# Shaping a helical minibinder against XisI

The starting design is a 76-residue minibinder with two helices, both of which rest against its target, the XisI protein from Bacteroidota.

Starting design: SEPPLSFEEVAEVFEKYDDEIRILSEALAAARDKASDSGDDSAKEKARRLSDEITELKIQKKNLARSVAKRRKRAQ

Target sequence: MEKIEKYQNIIIEWLEAFAKRSKLANMPNVENKVIVDKKNGSFQLLRIGWEGDRYVFSVVFHFDIKNGKVWFQRNITEYDVVDDLIEMGIPPSDIVLGFQPPYARKYTGLAVA

Computed backbone of the complex, before any changes:
């Protein structure tokens, strides 16, 4: 229980910090929105709005808490998010790269499930 | 608790990524040809989706390569 809440708070803090950093790119018609569902253990960062004439609706990051572990389900950036999460206190044994196929996870040095 | 990484097993994983990227790249080329010939907005949108999917696979592949490289450095 306390472990799960700690991980949720780390994820939320990380997402909010990233959203602020991206907002400094001065794109007034695109919002970075952090979505928090502590009840179901799901967290994500959305980009929503207009880049000129192009509508943007995109999930940049998605995390689930599943069986006491952090499932990193989507990352469409080249940023090394895992290193930040480990430094903030989530051990590698509690992180699963959900966006990697199951057969690849054993080569990551992170949890496989 | 971690056995040494097999270069052959790891190479097979990256080959699967490369095969999927190649298949999608062929589909993207076809969608671009159709869009160029007709100006069809449907073909243009398919090309955009395929391009985005390829980009995401390339990012996933780079992420895996980084994780593998870090694991290998720990074994040294």
């Amino acid at each position: 229980m306390e472990k799960i809440e700690k991980y949720q708070n780390i994820i939320i803090e990380w997402l909010e910090a990233f959203a602020k950093r991206s907002k400094l790119a001065n794109m007034p018609n695109v919002e970075n929105k952090v979505i928090v569902d502590k009840k179901n253990g799901s967290f994500q960062l959305l980009r929503i709005g207009w880049e000129g004439d192009r509508y943007v609706f995109s999930v940049v990051f998605h995390f689930d808490i599943k069986n006491g572990k952090v499932w990193f389900q989507r990352n469409i950036t080249e940023y090394d998010v895992v290193d930040d999460l480990i430094e903030m206190g989530i051990p590698p044994s509690d992180i699963v790269l959900g966006f990697q196929p199951p057969y690849a996870r054993k080569y990551t040095g992170l949890a496989v499930a | 608790s971690e056995p040494p990484l097999s270069f052959e097993e790891v190479a097979e994983v990256f080959e699967k990524y490369d095969d999927e990227i190649r298949i999608l790249s062929e589909a993207l080329a076809a969608a671009r040809d159709k869009a160029s010939d007709s100006g069809d907005d449907s073909a243009k949108e398919k090309a955009r989706r395929l391009s985005d999917e390829i980009t995401e696979l390339k990012i996933q592949k780079k992420n895996l390569a980084r994780s593998v490289a870090k694991r290998r450095k720990r074994a040294q």

All structures and binding effects described here are computed rather than measured.

The binder's second helix supplies most of the interface. Its E56, K62, R66 and K70 form salt bridges along a charged stretch of the target made up of R74, E78, D80 and D83. Between them, I59 lies against target I76 and T77, N63 against target F99, and L64 against target Q100 and A104. The first helix meets the target's Y103 and Y107, with binder E9, V10 and V13 gathered around the latter.

Each candidate adds substitutions to the best design so far and is compared with it.

## The target's tyrosines and their surroundings

Following K16L, R48F and S67L, the target is predicted to be bound about as well as by the starting design. L16 keeps the contact with target Y103, and L67 the one with target T108. F48 removes a positive charge near target R54 but finds no lasting partner, while binder L64 loses target A104. The substitutions are not kept.

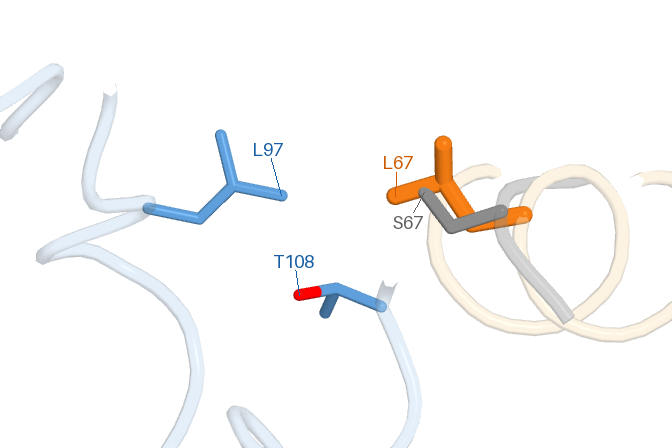
S67L beside target L97 and T108, with the old side chain in gray, the new one in orange and target residues in blue. Dashes in these pictures mark polar contacts in a single prediction; the text goes by what most predictions agree on, which may be fewer bonds.

For V13D, K16Q and I59D, the takeaway is that predicted binding deteriorates sharply. No reliable bound arrangement emerges, so only the old contacts offer clues. V13 lies against target Y103 and Y107, and I59 against target I76 and T77. Aspartate at either site probably pays heavily for shedding water, although the separate effects are unknown.

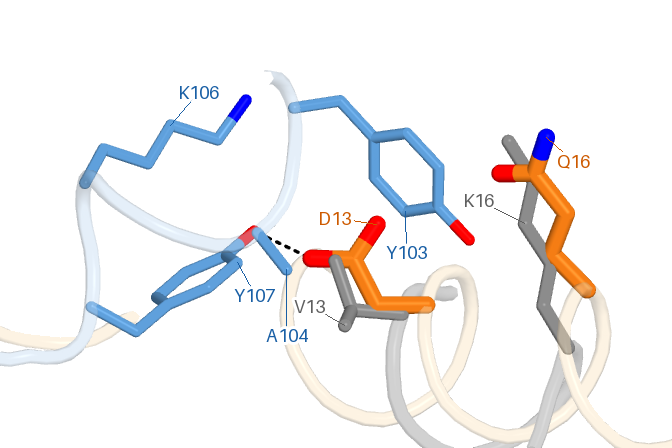
V13D and K16Q with target Y103, A104, K106 and Y107.

The E9W and R71M variant's computed affinity decreases greatly, and its placement on the target is uncertain. In the starting design, E9 hydrogen-bonds to target Y107 and R71 to the backbone of target K106. Hydrophobic replacements may remove polar links that hold both helices at this patch.

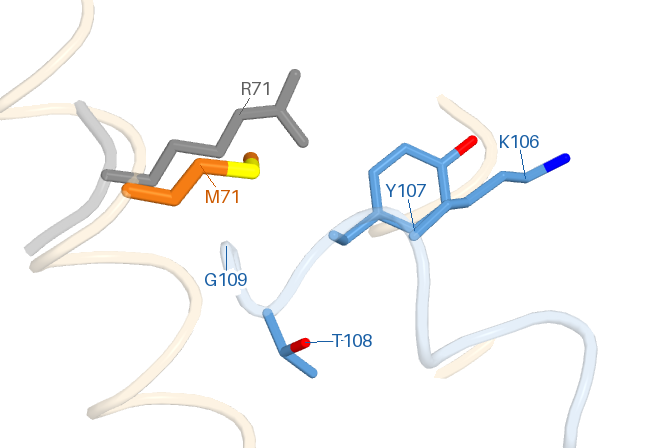
R71M near target K106, Y107, T108 and G109.

With L64H, S67H and K70R, the binder is predicted to rank far below the best design so far. It cannot be positioned with confidence. Arginine preserves the charge that K70 offers target D80 and D83, so suspicion falls on the histidines, whose polar rings may fit poorly where L64 meets target Q100 and A104 and S67 meets target T108.

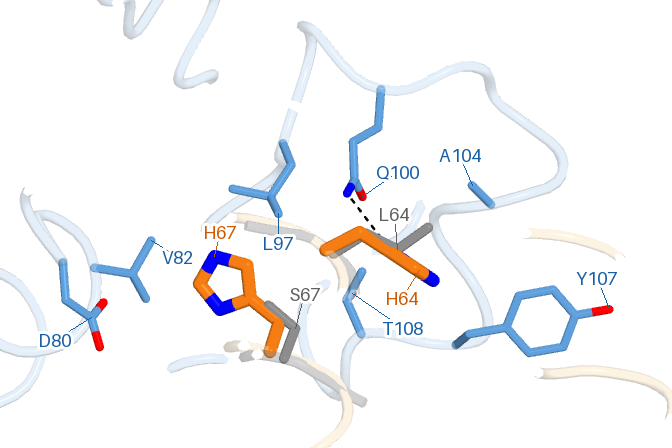
L64H and S67H among target residues including L97, Q100, A104 and T108.

The binder bearing E9A, S67L and R71S is expected to engage the target less tightly. L67 reaches target L97 and L110 as well as T108, but A9 loses the hydrogen bond to target Y107, and S71 the one to the target's K106 backbone. Binder N63 also leaves target F99. The added hydrophobic contact apparently cannot offset these losses.

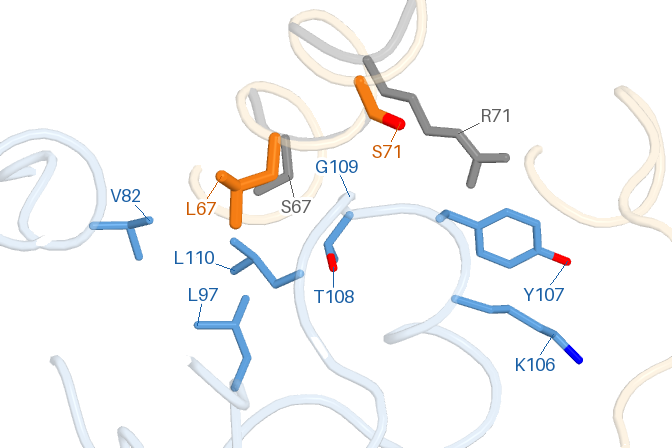
S67L and R71S with target L97 and the stretch from K106 to L110.

## Charged side chains along the second helix

Here K16R and R66K are examined, and modelled binding is essentially unaffected. R16 rests on target Y103 as lysine does. K66 retains the hydrogen bond to the target's E78 backbone but gives up the salt bridge to target D80, suggesting that this pairing is dispensable here. The starting design stays in place.

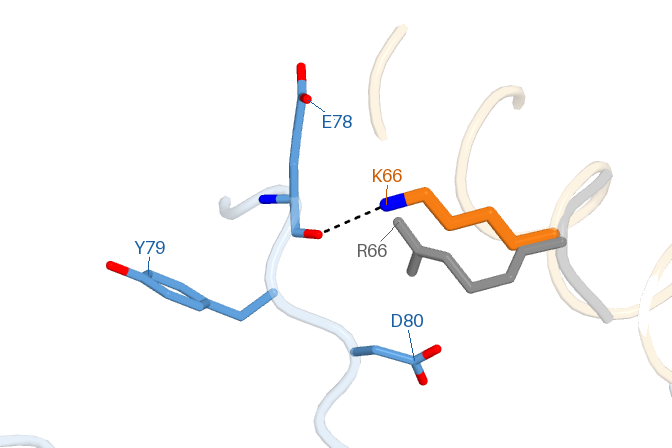
R66K beside target E78, Y79 and D80.

Following V13Q, E56R and Q60E, the target is predicted to be bound far more weakly. There is no dependable structure to inspect. E56 originally pairs with target R74, so arginine plausibly turns attraction into repulsion. Q13 also brings a polar amide to the target's tyrosines, and E60 adds a charge near target Q100.

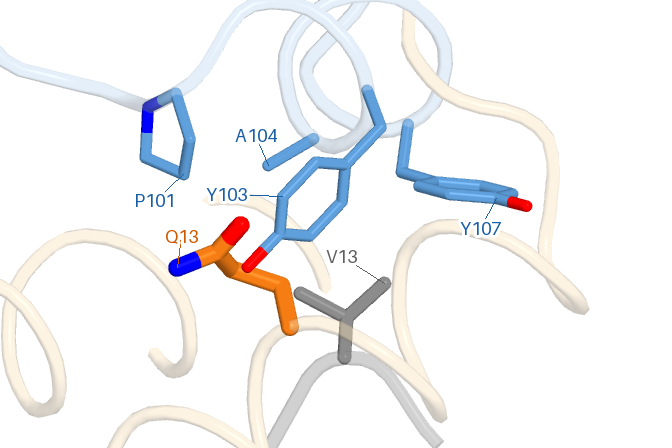
V13Q, laid onto the earlier design's pose, with target P101, Y103, A104 and Y107.

The takeaway for the binder substitutions R71E and R74Q is that computed binding deteriorates. E71 loses the hydrogen bond to the target's K106 backbone, and Q74 loses a faint touch on target G109. Position 71 seems the likelier cause, since glutamate cannot replace arginine as a donor to a backbone carbonyl.

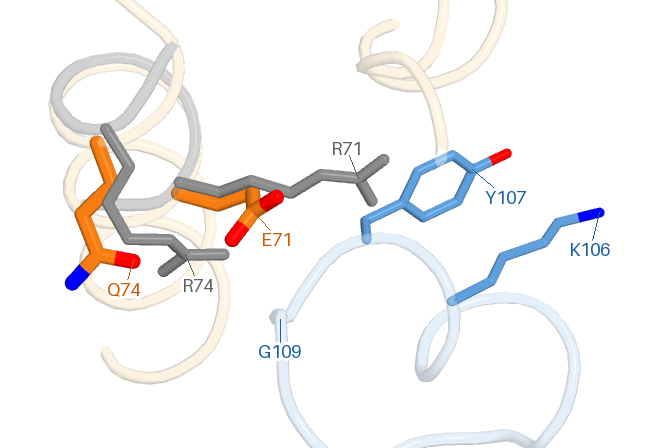
Binder substitutions R71E and R74Q near target K106, Y107 and G109.

The R48W and S67Q variant's predicted affinity increases, making it the best design so far. W48 brushes target R54 without arginine's like charge, and Q67 maintains contact with target T108. Relief of repulsion may help, but R48F also removes that charge in a candidate that gains nothing. The contacts do not fully explain the improvement, and both substitutions are carried forward.

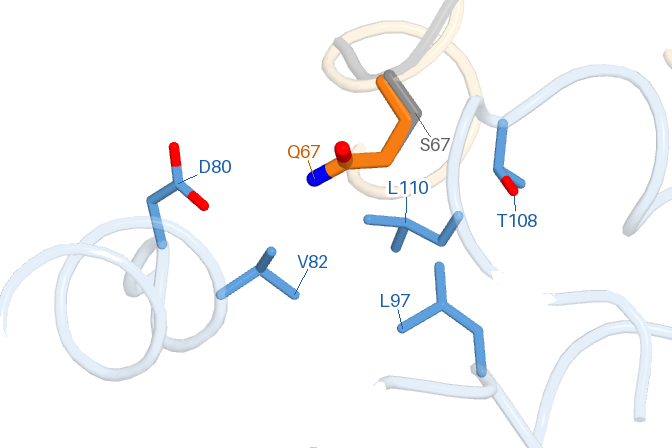
S67Q with target D80, V82, L97, T108 and L110.

## The middle of the interface and its flanks

With E56W, N63Y and Q67M, the binder is expected to rank far below the best design so far. New contacts do form: W56 reaches target N75 and F99, Y63 hydrogen-bonds to the backbone of target V81 and V82, and M67 touches target L97. However, the salt bridges from binder E56 to target R74 and binder D52 to target R54 disappear, along with some packing by I59 and L64. The added bulk may unseat the helix.

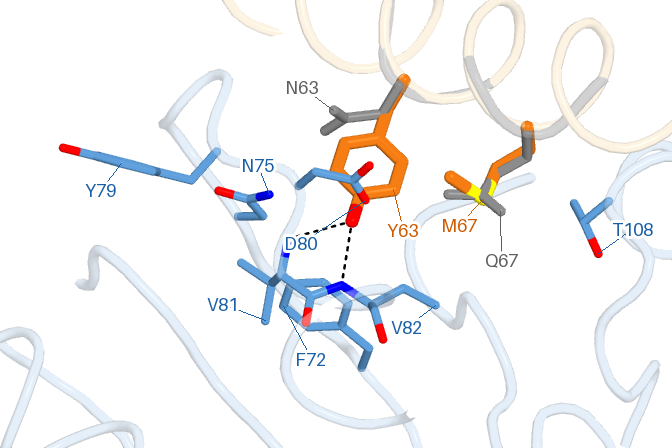
N63Y and Q67M among target residues including D80, V81, V82 and T108.

The binder bearing L5F, V10F and Y17S is modelled to engage the target less tightly. F10 still lies against target Y107, but F5 only grazes it, and binder E9 loses its hydrogen bond there. S17 gives up tyrosine's bond to target Q100, presumably for lack of reach. New hydrogen bonds from binder N63 and Q67 appear insufficient to compensate.

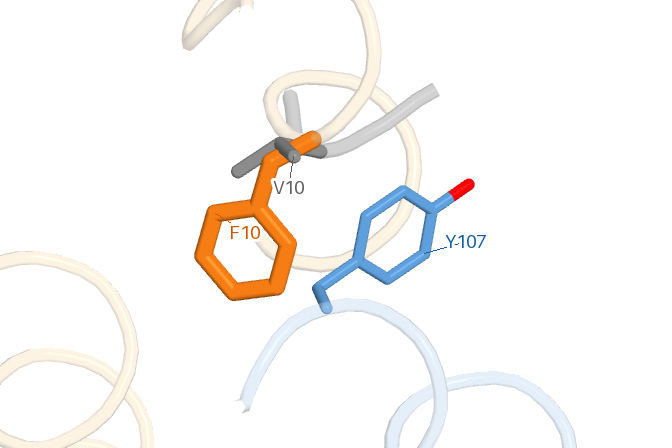
V10F beside target Y107.

The next candidate carries D52N, E56K and K70Q, which diminish predicted binding. Each removes charge pairing: position 52 with target R54, 56 with target R74, and 70 with target D80 and D83. Binder R71 also loses its hydrogen bond to the target's backbone. Neutral amides and a reversed charge probably complement this surface poorly, despite new bonds from binder N63 and Q67.

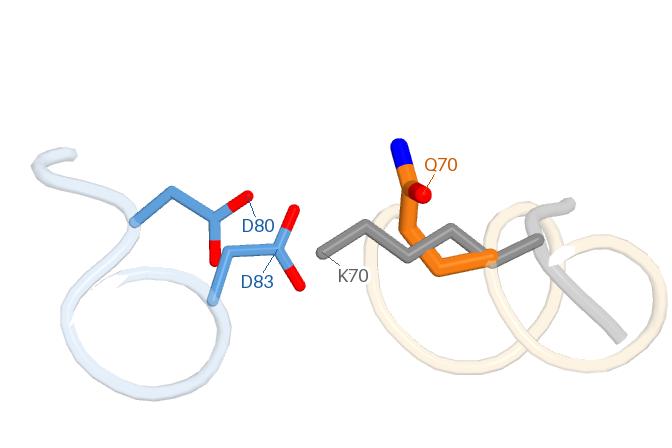
K70Q with target D80 and D83.

Following V13D, K62R and N63Y, the target is expected to be bound much more weakly, and no trustworthy complex emerges. R62 keeps the positive charge suited to target E78. The likelier burdens are a carboxylate against the target's tyrosines and a large ring near target F99, as V13D and N63Y each appear in an earlier steep decline.

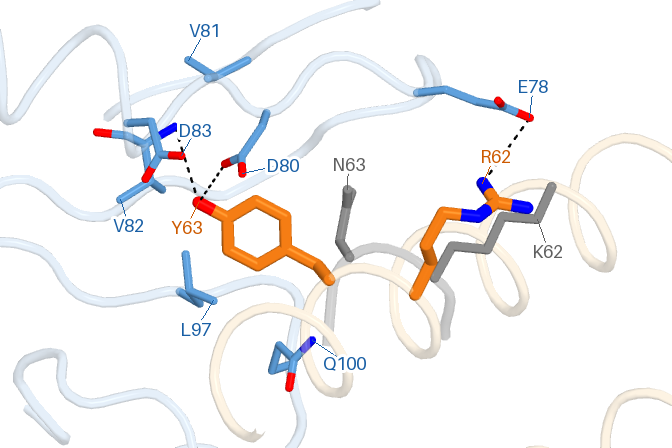
N63Y and K62R with target residues including E78, D80, V82 and L97.

The K16E, E56N and V68G variant's computed affinity decreases. E16 gains a hydrogen bond to target Y103, but N56, while still touching target I76, loses the salt bridge to target R74. Target Y107 gains binder L64 yet loses E9, V13 and most of its contact with position 68. Glycine may also destabilize the helix.

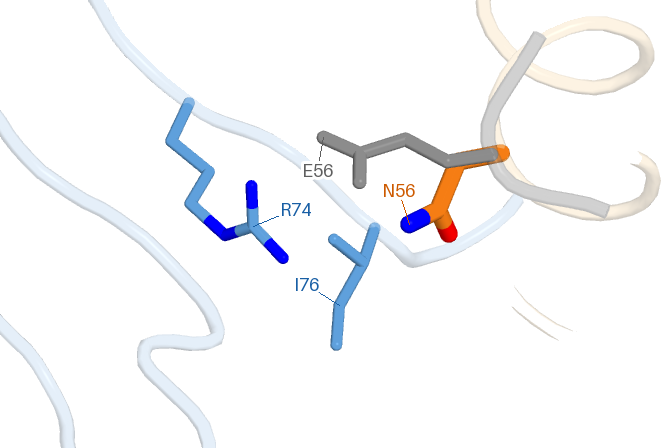
E56N beside target R74 and I76.

With K16G, N63D and R66K, the binder is predicted to rank below the best design so far. G16 leaves target Y103, and K66 only skims target E78 and D80. D63 still meets target F99 but brings negative charge near an acidic loop. Since R66K is tolerated earlier, the glycine and aspartate are the stronger suspects.

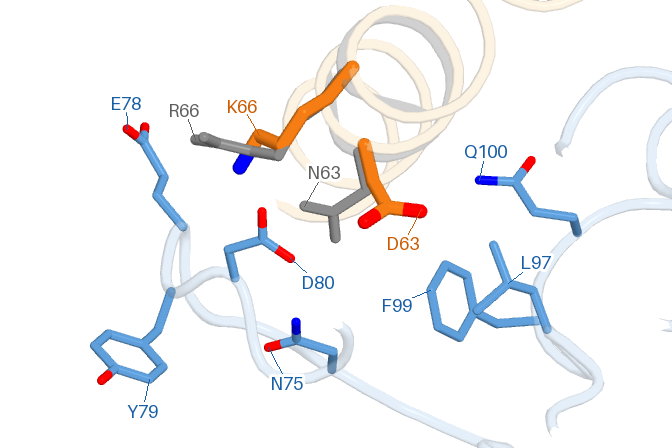
N63D and R66K with target residues including E78, D80, F99 and Q100.

The binder bearing S6D, Q60Y and N63S is expected to engage the target more tightly, and all three substitutions are carried forward. Y60 preserves the backbone hydrogen bond with target Q100, lies against target N75 and F99, and bonds to the N75 backbone. S63 still touches target F99, D6 has no stable partner, and binder L64 loses target A104. Tyrosine's combination of ring and hydroxyl plausibly drives the gain, perhaps with serine making room, but no candidate isolates it.

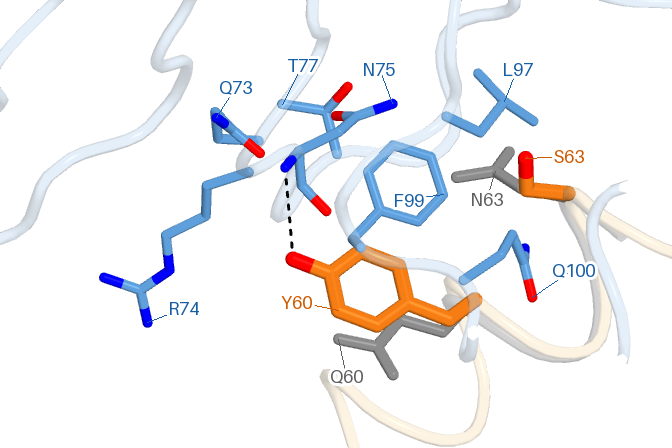
Q60Y and N63S among target residues including N75, T77, F99 and Q100.

## The first helix and the periphery

Here V10I, V13I and T55H are examined. They enhance predicted binding and join the best design so far. Both isoleucines keep their tyrosine contacts, and I13 also reaches target A104. H55 hydrogen-bonds to the target's I76 backbone, where threonine has no lasting contact. Binder P3 and E9 now engage target K106, and D6 replaces L5 against target Y107. Fuller packing and the new polar contacts may both contribute.

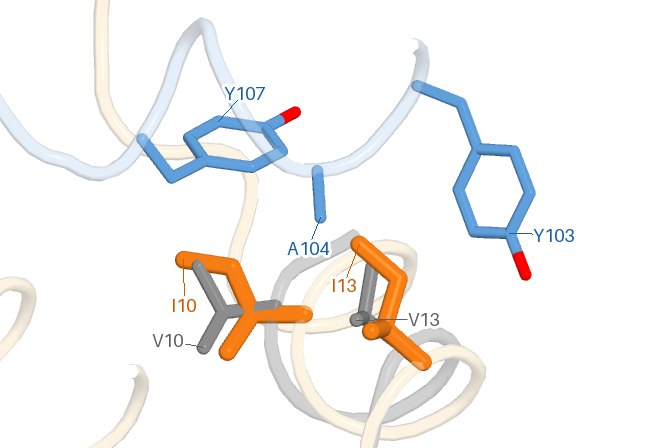
V13I and V10I with target Y103, A104 and Y107.

For S38T and A75M, the takeaway is that modelled binding holds steady. Neither position has a persistent target contact before or after, which probably explains the lack of effect. Neither substitution is retained.

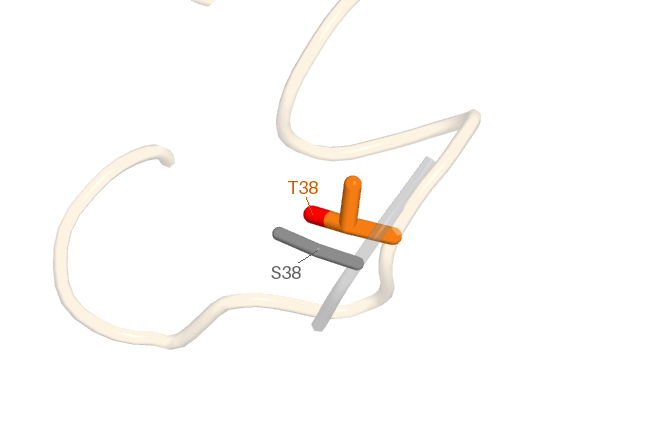
S38T, with no target residue near enough to be drawn.

The I23A, R32Q and R49A variant's predicted affinity is roughly maintained. These side chains likewise make no lasting contact with the target in either form, and the best design so far is unchanged.

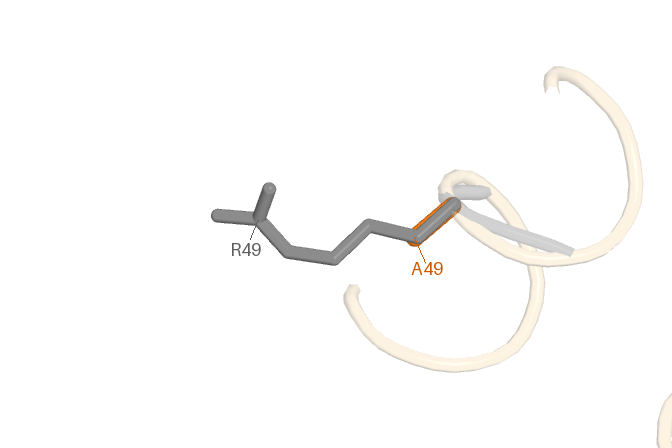
R49A, with no target residue close enough to show.

## The whole interface

The best design overall combines R48W and S67Q with S6D, Q60Y and N63S, followed by V10I, V13I and T55H. It is predicted to bind far better than the starting design, and its interface is modelled with confidence.

Final design: SEPPLDFEEIAEIFEKYDDEIRILSEALAAARDKASDSGDDSAKEKAWRLSDEIHELKIYKKSLARQVAKRRKRAQ

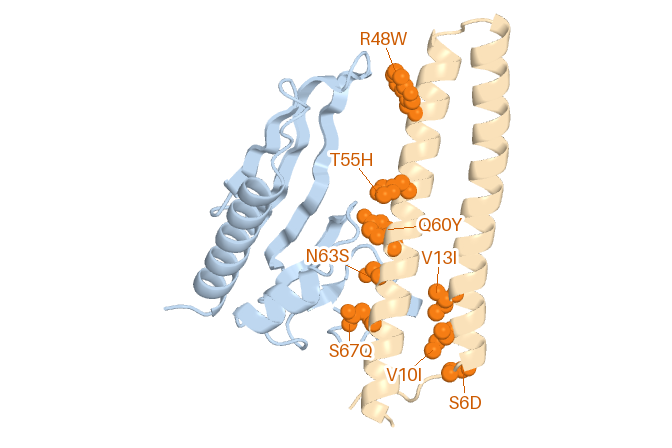
The final complex, with the target in pale blue, the binder in pale orange and side chains that differ from the start as orange spheres.

Around the target's Y103, A104 and Y107, the predictions favor aliphatic side chains, with isoleucine at binder positions 10 and 13 and leucine at 64. Hydrogen bonds border this patch, from E9 to target Y107, Y17 to target Q100 and R71 to the target's K106 backbone. In the middle, they favor tyrosine at 60 together with a small serine at 63 against target F99, flanked by H55 and Q67, polar side chains that reach the target's backbone.

Along the second helix, they favor complementary charge: acidic D52 and E56 opposite target R54 and R74, and basic residues at 62, 66 and 70 opposite target E78, D80 and D83. Uncharged W48 lies against target R54. Position 16 appears to tolerate leucine or arginine, and position 66 lysine.

Because the substitutions come in groups, individual warnings remain inferences. The predictions disfavor polar residues at 13, loss of the acid at 56, tyrosine at 63, replacement of arginine at 71, and glycine at helical contact sites. Added bulk fares best where the surrounding salt bridges and hydrogen bonds survive.